# Fitting a minibinder to a GIY-YIG domain

A phenylalanine on a β-strand is the most distinctive residue of this site, which also takes in an N-terminal loop and part of a helix. The target is a GIY-YIG domain-containing protein from Mastigocoleus, possibly just one domain of it.

Target sequence: MIVPKAVKPKLLPSIRLDNLEKLPEIAAIYFVLNDKEEVLYIGKTENIKQKWNSNAKQELLKVTRNAIITYFPVASADSLNQIETTLIKWFKPEYNVTEKNDCQFR

The 68-residue starting minibinder: SEEEEISEEEAEEILEMFAAMMEMIAEIDKENREKLREVVETYIQFFGKNPEVAKKAKEIYREVIKKQ

Structure prediction before any mutation:
């Protein structure tokens, strides 16, 4: 059963943008948070270190200066579309629900 | 610089979130049972410097596996 109100992204393992090279090479569900701990974006990936490379960092900096990436390690991201969709519907992050912004960090 | 030990209330919130995420994943991807052990070990490293958090995380894992 999916219970999105129990998910509190700020309590997950986190990394600041200036420390992205320390990310592990693992599959994860991840959250982009701003200074106010608001969820800007939700995604999933088979390799979070590769996803948050220097290009993605630079694109995110166009949107916010002090974002934090928080993440929940998973064994495989392929089967987790339902969880990702449920979390997006719950949090309604600006960069998941808005198509017009320049969000090339996806 | 070091994470201070988290409060008991914060630990309960983390464990509740951990259980919810683990149950959602286990429900959707039952083939990941062996890999759930690695996920638990990762979370114990991040949250389990407090022995009670580590103990409770292992209990949650056992309950999730029992439902499988």

Structures and outcomes here are all computed, with a model's interface score standing in for an assay. Each variant is built on, and compared with, the best design so far. Mutations are always in the binder.

## 1. K35R

Q: What does K35R do in the binder's second helix?

A: The calculation sees little difference, and the starting design stays. Lysine only grazes target A75, while arginine hydrogen-bonds to target S79 and rests against L80. The added contacts bring no clear advantage.

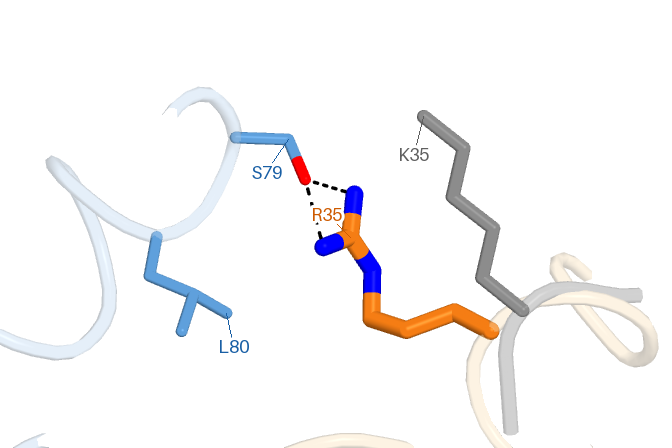
K35R beside target S79 and L80, with the old binder overlaid on the new pose, the old side chain gray, the new one orange and target residues blue. Dashes in these pictures mark polar contacts in a single prediction; only those that persist from model to model count as bonds in the text.

## 2. A20E, M21E, E27S, D29N

Q: How do A20E, M21E and E27S in the first helix fare with D29N in the following loop?

A: They are disfavored by the calculation, which finds no reliable pose. Originally M21 lies against target V7 and F72, D29 hydrogen-bonds to target S79, and the other two hardly make contact. Charge on a hydrophobic patch is a plausible cause, but no mutation is isolated.

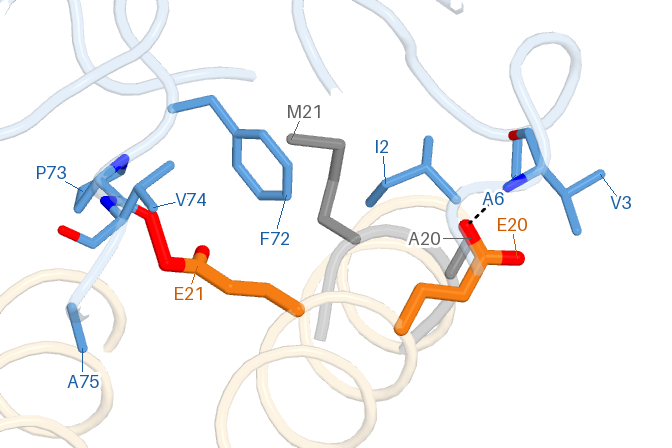
M21E and A20E near target I2, V3, A6 and F72 to A75.

## 3. F18K

Q: What follows from F18K in the first helix?

A: A predicted loss, with no dependable placement. F18 only brushes target F72, so direct contact explains little. The ring may support the binder's own core, where a charged lysine would fit poorly.

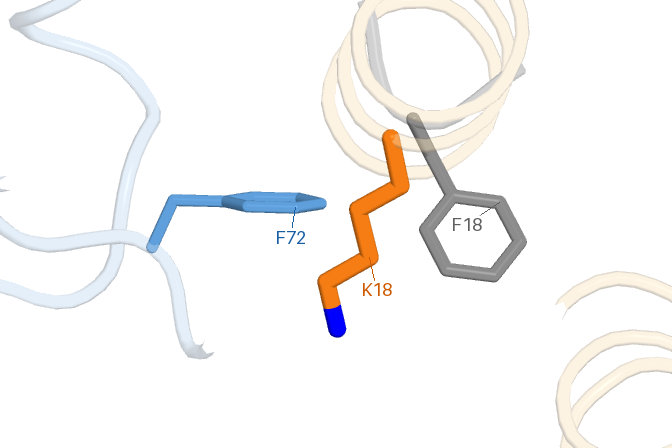
F18K with target F72.

## 4. F18Y

Q: And F18Y, which adds a hydroxyl to the ring?

A: This variant is also inferior by the score, and its pose is uncertain. Together, the two results suggest that this position at the edge of target F72 needs a fully nonpolar side chain.

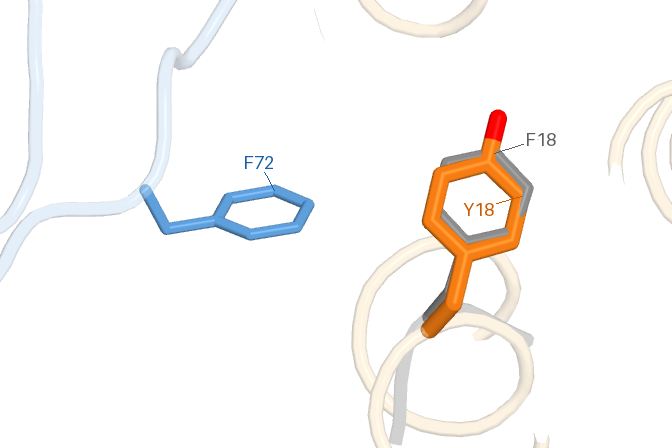
F18Y next to target F72.

## 5. Y43I

Q: What is the effect of Y43I in the second helix?

A: By the model, it is less likely to bind. Tyrosine covers target P13, F72 and P73, whereas the variant has no trustworthy pose. A short, branched isoleucine probably cannot match a flat ring against these cyclic side chains.

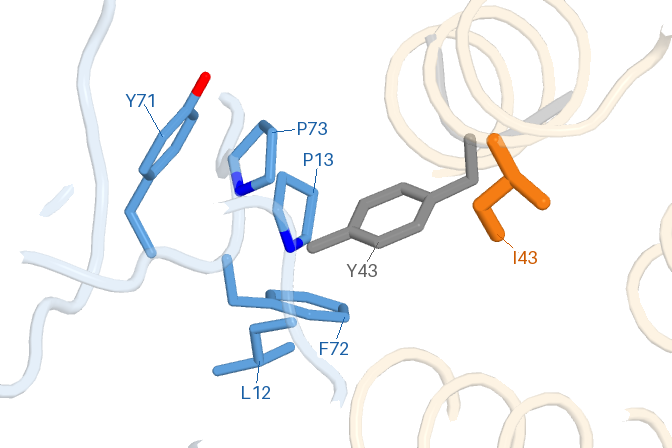
Y43I overlaid on the earlier pose, with target L12, P13, Y71, F72 and P73.

## 6. M21A

Q: How does the first helix respond to M21A?

A: The calculation disfavors it and cannot place the binder with confidence. Methionine reaches target V7 and F72, and alanine likely leaves a gap there. Like the earlier variant containing M21E, this points to a need for hydrophobic bulk.

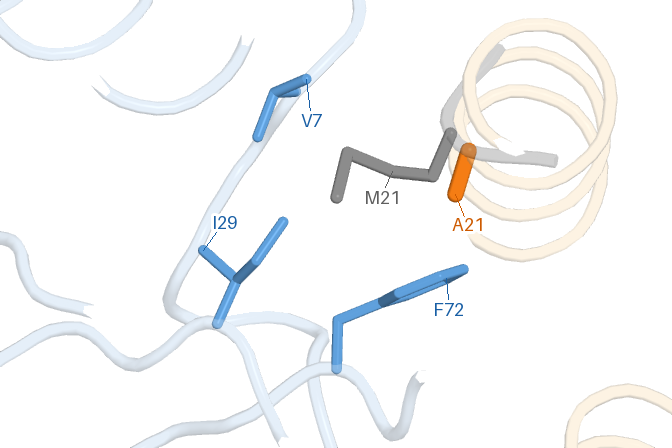
M21A overlaid on the earlier pose, with target V7, I29 and F72.

## 7. I28V, E38I

Q: What comes of I28V in the first helix and E38I in the second?

A: A predicted gain, and both are carried forward. Valine meets target Q82 and I83 just as isoleucine does, and neither residue at binder position 38 steadily touches the target. These contacts do not explain the gain.

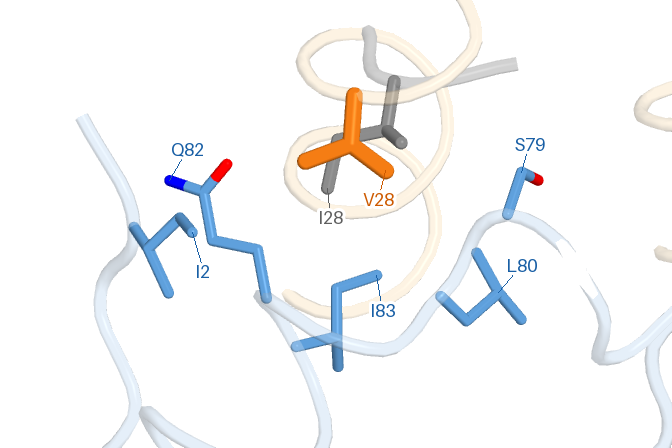
I28V among target I2, S79, L80, Q82 and I83.

## 8. K35I, T42V

Q: How do K35I and T42V perform in the second helix?

A: They bring a large predicted loss and no convincing pose. In the best design so far, K35 leans on target A75 and T42 on target P73. Both replacements remove a polar group, which may matter, but their effects cannot be separated.

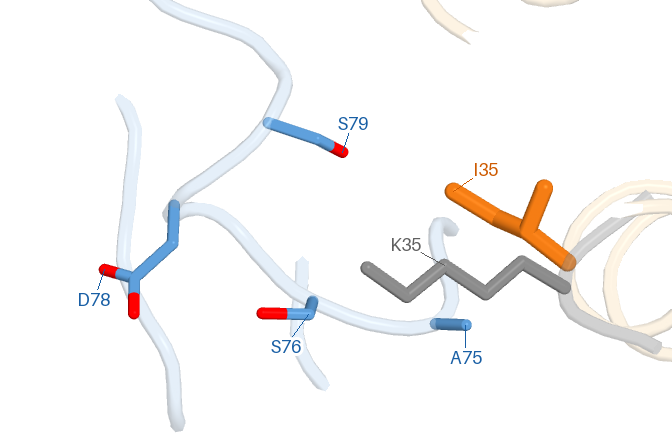
K35I near target A75, S76, D78 and S79.

## 9. E13I, M24L

Q: What about E13I and M24L in the first helix?

A: The pair is far inferior by the score, leaving the pose unresolved. E13 forms a salt bridge with target K8 and touches L11, while M24 nestles against target I2 and I83. Losing the charge pair or methionine's flexible reach could be responsible.

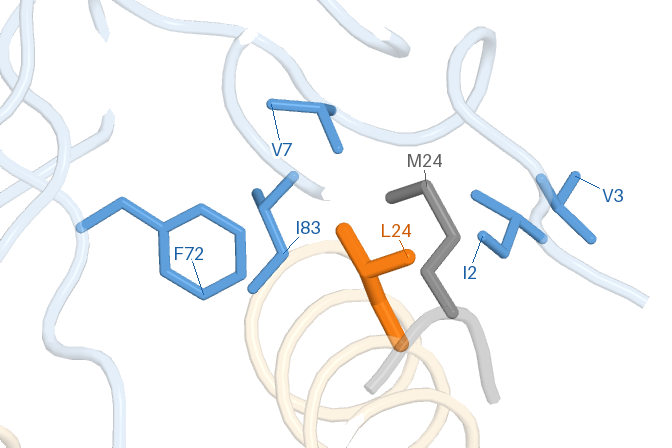
M24L with target I2, V3, V7, F72 and I83.

## 10. I25V, Y43F

Q: What happens with I25V in the first helix and Y43F in the second?

A: The score is essentially unchanged, so neither is kept. Valine retains isoleucine's contact with target F72 and adds V74. Y43 only skims target F72 in the best design so far, and phenylalanine has no steady contact. Both conservative swaps appear tolerated together.

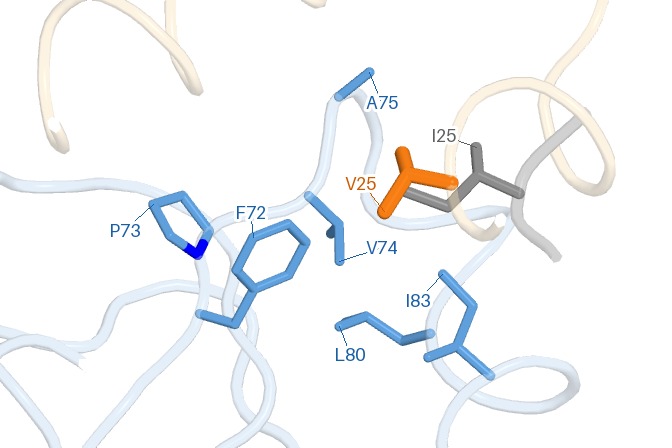
I25V facing target F72 to A75, L80 and I83.

## 11. E4A, D29E, K35G, V39A

Q: How do the loop mutations E4A and D29E combine with K35G and V39A in the second helix?

A: The calculation favors the set, and all four are adopted. D29 hardly reaches target S79, but the longer glutamate hydrogen-bonds to both S76 and S79. G35 largely releases target A75, A39 meets target P73 instead of V74, and binder position 4 has no steady contact either way. Smaller side chains may let the helix settle differently, though the credit cannot be divided.

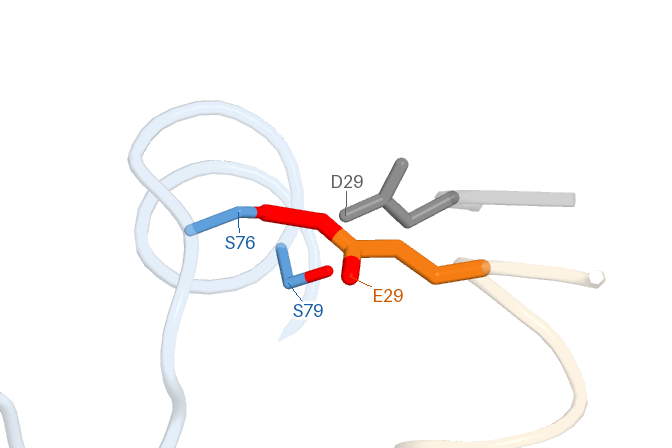
D29E with target S76 and S79.

## 12. S1N, E29K

Q: What results from S1N at the N-terminus and E29K in the connecting loop?

A: The variant is superior by the score and becomes the best design so far. Lysine trades glutamate's hydrogen bonds to target S76 and S79 for a salt bridge with target D78. Binder position 1 makes no lasting contact before or after, so the charge pairing is the likelier cause, though it is not tested alone.

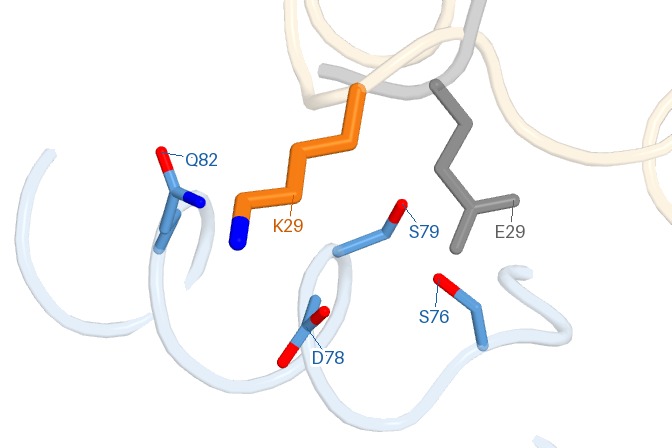
E29K near target S76, D78, S79 and Q82.

## 13. M17S

Q: What does M17S do in the first helix?

A: The prediction stays about level, and methionine is retained. M17 spreads over target V7, K8, L11 and L12. Serine keeps V7 and hydrogen-bonds to the K8 backbone, perhaps offsetting the lost packing and the loss of binder E13's salt bridge.

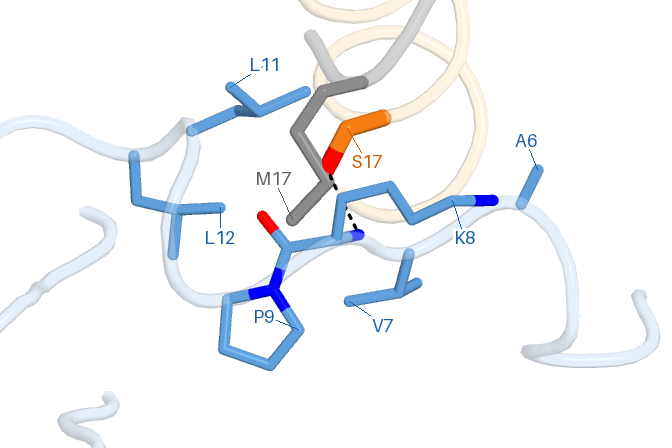
M17S beside target A6 to P9, L11 and L12.

## 14. E34K

Q: How does the charge reversal E34K fare in the second helix?

A: By the model, it is more likely to bind, and it is carried forward. Glutamate has no steady target contact and lysine merely grazes target A75, so contacts offer little explanation. A longer-range electrostatic effect is possible.

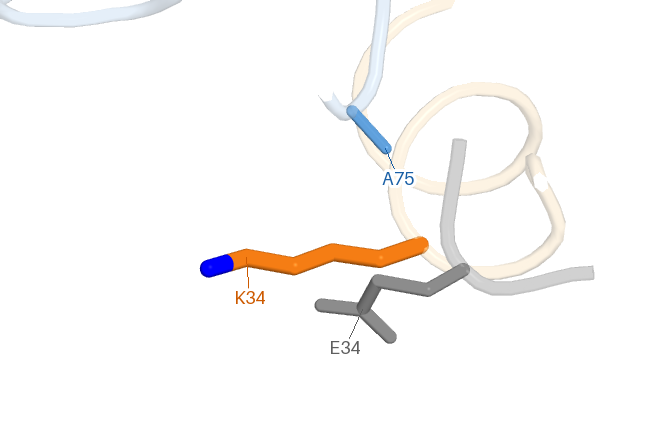
E34K near target A75.

## 15. A39F, Y43K

Q: What is the outcome of A39F with Y43K in the second helix?

A: The calculation strongly disfavors them. F39 touches target F72 and P73, as alanine does. Y43 here hydrogen-bonds to the target L11 backbone and covers L12, P13 and F72, none of which lysine maintains. Losing the ring would fit the Y43I result, but crowding by F39 may contribute.

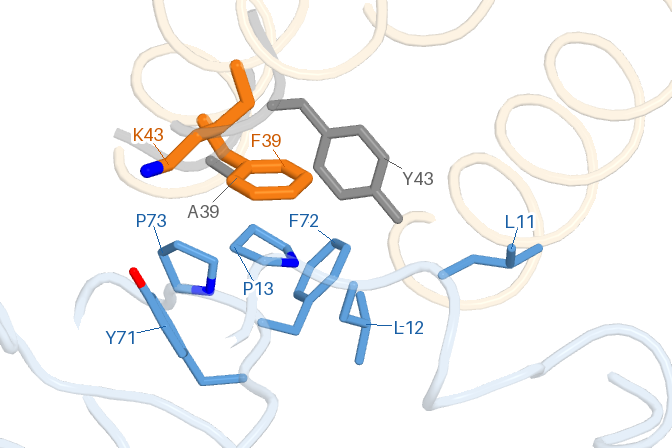
Y43K and A39F with target L11 to P13 and Y71 to P73.

## 16. M17T

Q: Where does M17T leave the design?

A: At a predicted loss, so M17 stays. Threonine hydrogen-bonds to the backbone of target A6 and K8 and touches V7 and L12, but gives up methionine's L11 contact. Binder K29 also loses its hydrogen bonds to target S76. Since serine is tolerated, threonine's branching may matter more than its polarity.

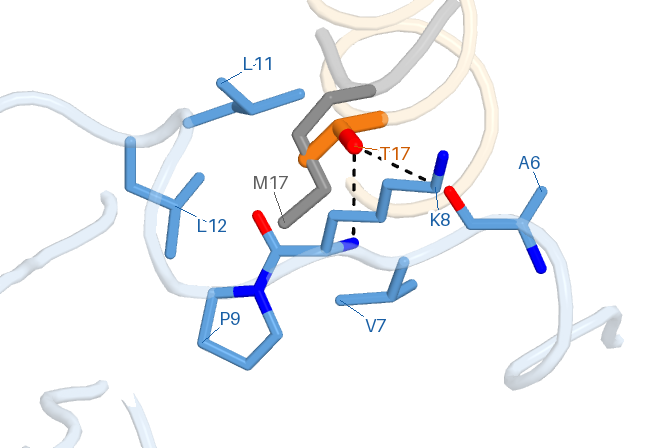
M17T against target A6 to P9, L11 and L12.

## 17. E16D, E27D

Q: What do E16D and E27D do in the first helix?

A: They are inferior by the score and are dropped. Binder position 16 barely reaches target A6 either way, while D27 loses glutamate's contact with target M1. Binder K29 again releases target S76. Aspartate's shorter reach and weaker helix preference are possible reasons.

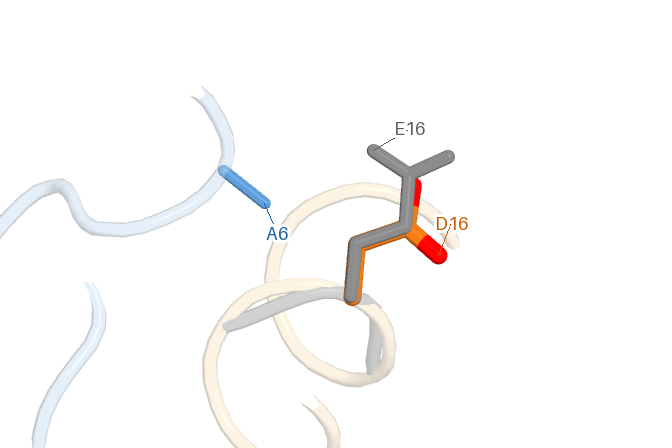
E16D near target A6.

## What this target wants

Variant 14 is the overall best, far superior to the start by the score, with a confidently predicted interface. It carries S1N, E4A, I28V, D29K, E34K, K35G, E38I and V39A.

Final sequence: NEEAEISEEEAEEILEMFAAMMEMIAEVKKENRKGLRIAVETYIQFFGKNPEVAKKAKEIYREVIKKQ

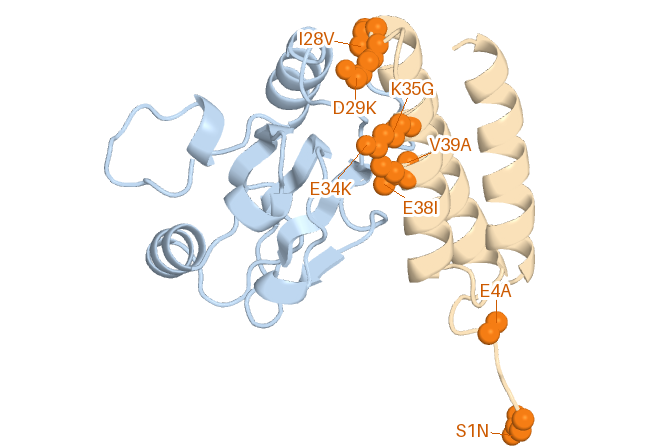
The final complex, with the target pale blue, the binder pale orange and side chains that differ from the start as orange spheres.

The predictions favor a hydrophobic face around target F72, formed by binder F18, M21, M22, I25 and Y43. Position 18 does best with phenylalanine, 21 with a long nonpolar side chain and 43 with an aromatic ring. Binder M24 and V28 cover target I83, while I38, A39 and T42 meet target P73. Binder M17, F46 and F47 lie along the target's N-terminal region.

At the rim, the favored design pairs binder E13 with target K8 and binder K29 with target D78, and has lysine at 34. Small residues at 35 and 39 are favored as part of a group.

The predictions argue against lysine or tyrosine at binder position 18, alanine at 21, isoleucine at 43 and threonine at 17. They also disfavor the combinations containing M21E, K35I with T42V, E13I with M24L, A39F with Y43K, and E16D with E27D, although no single mutation in these can be blamed.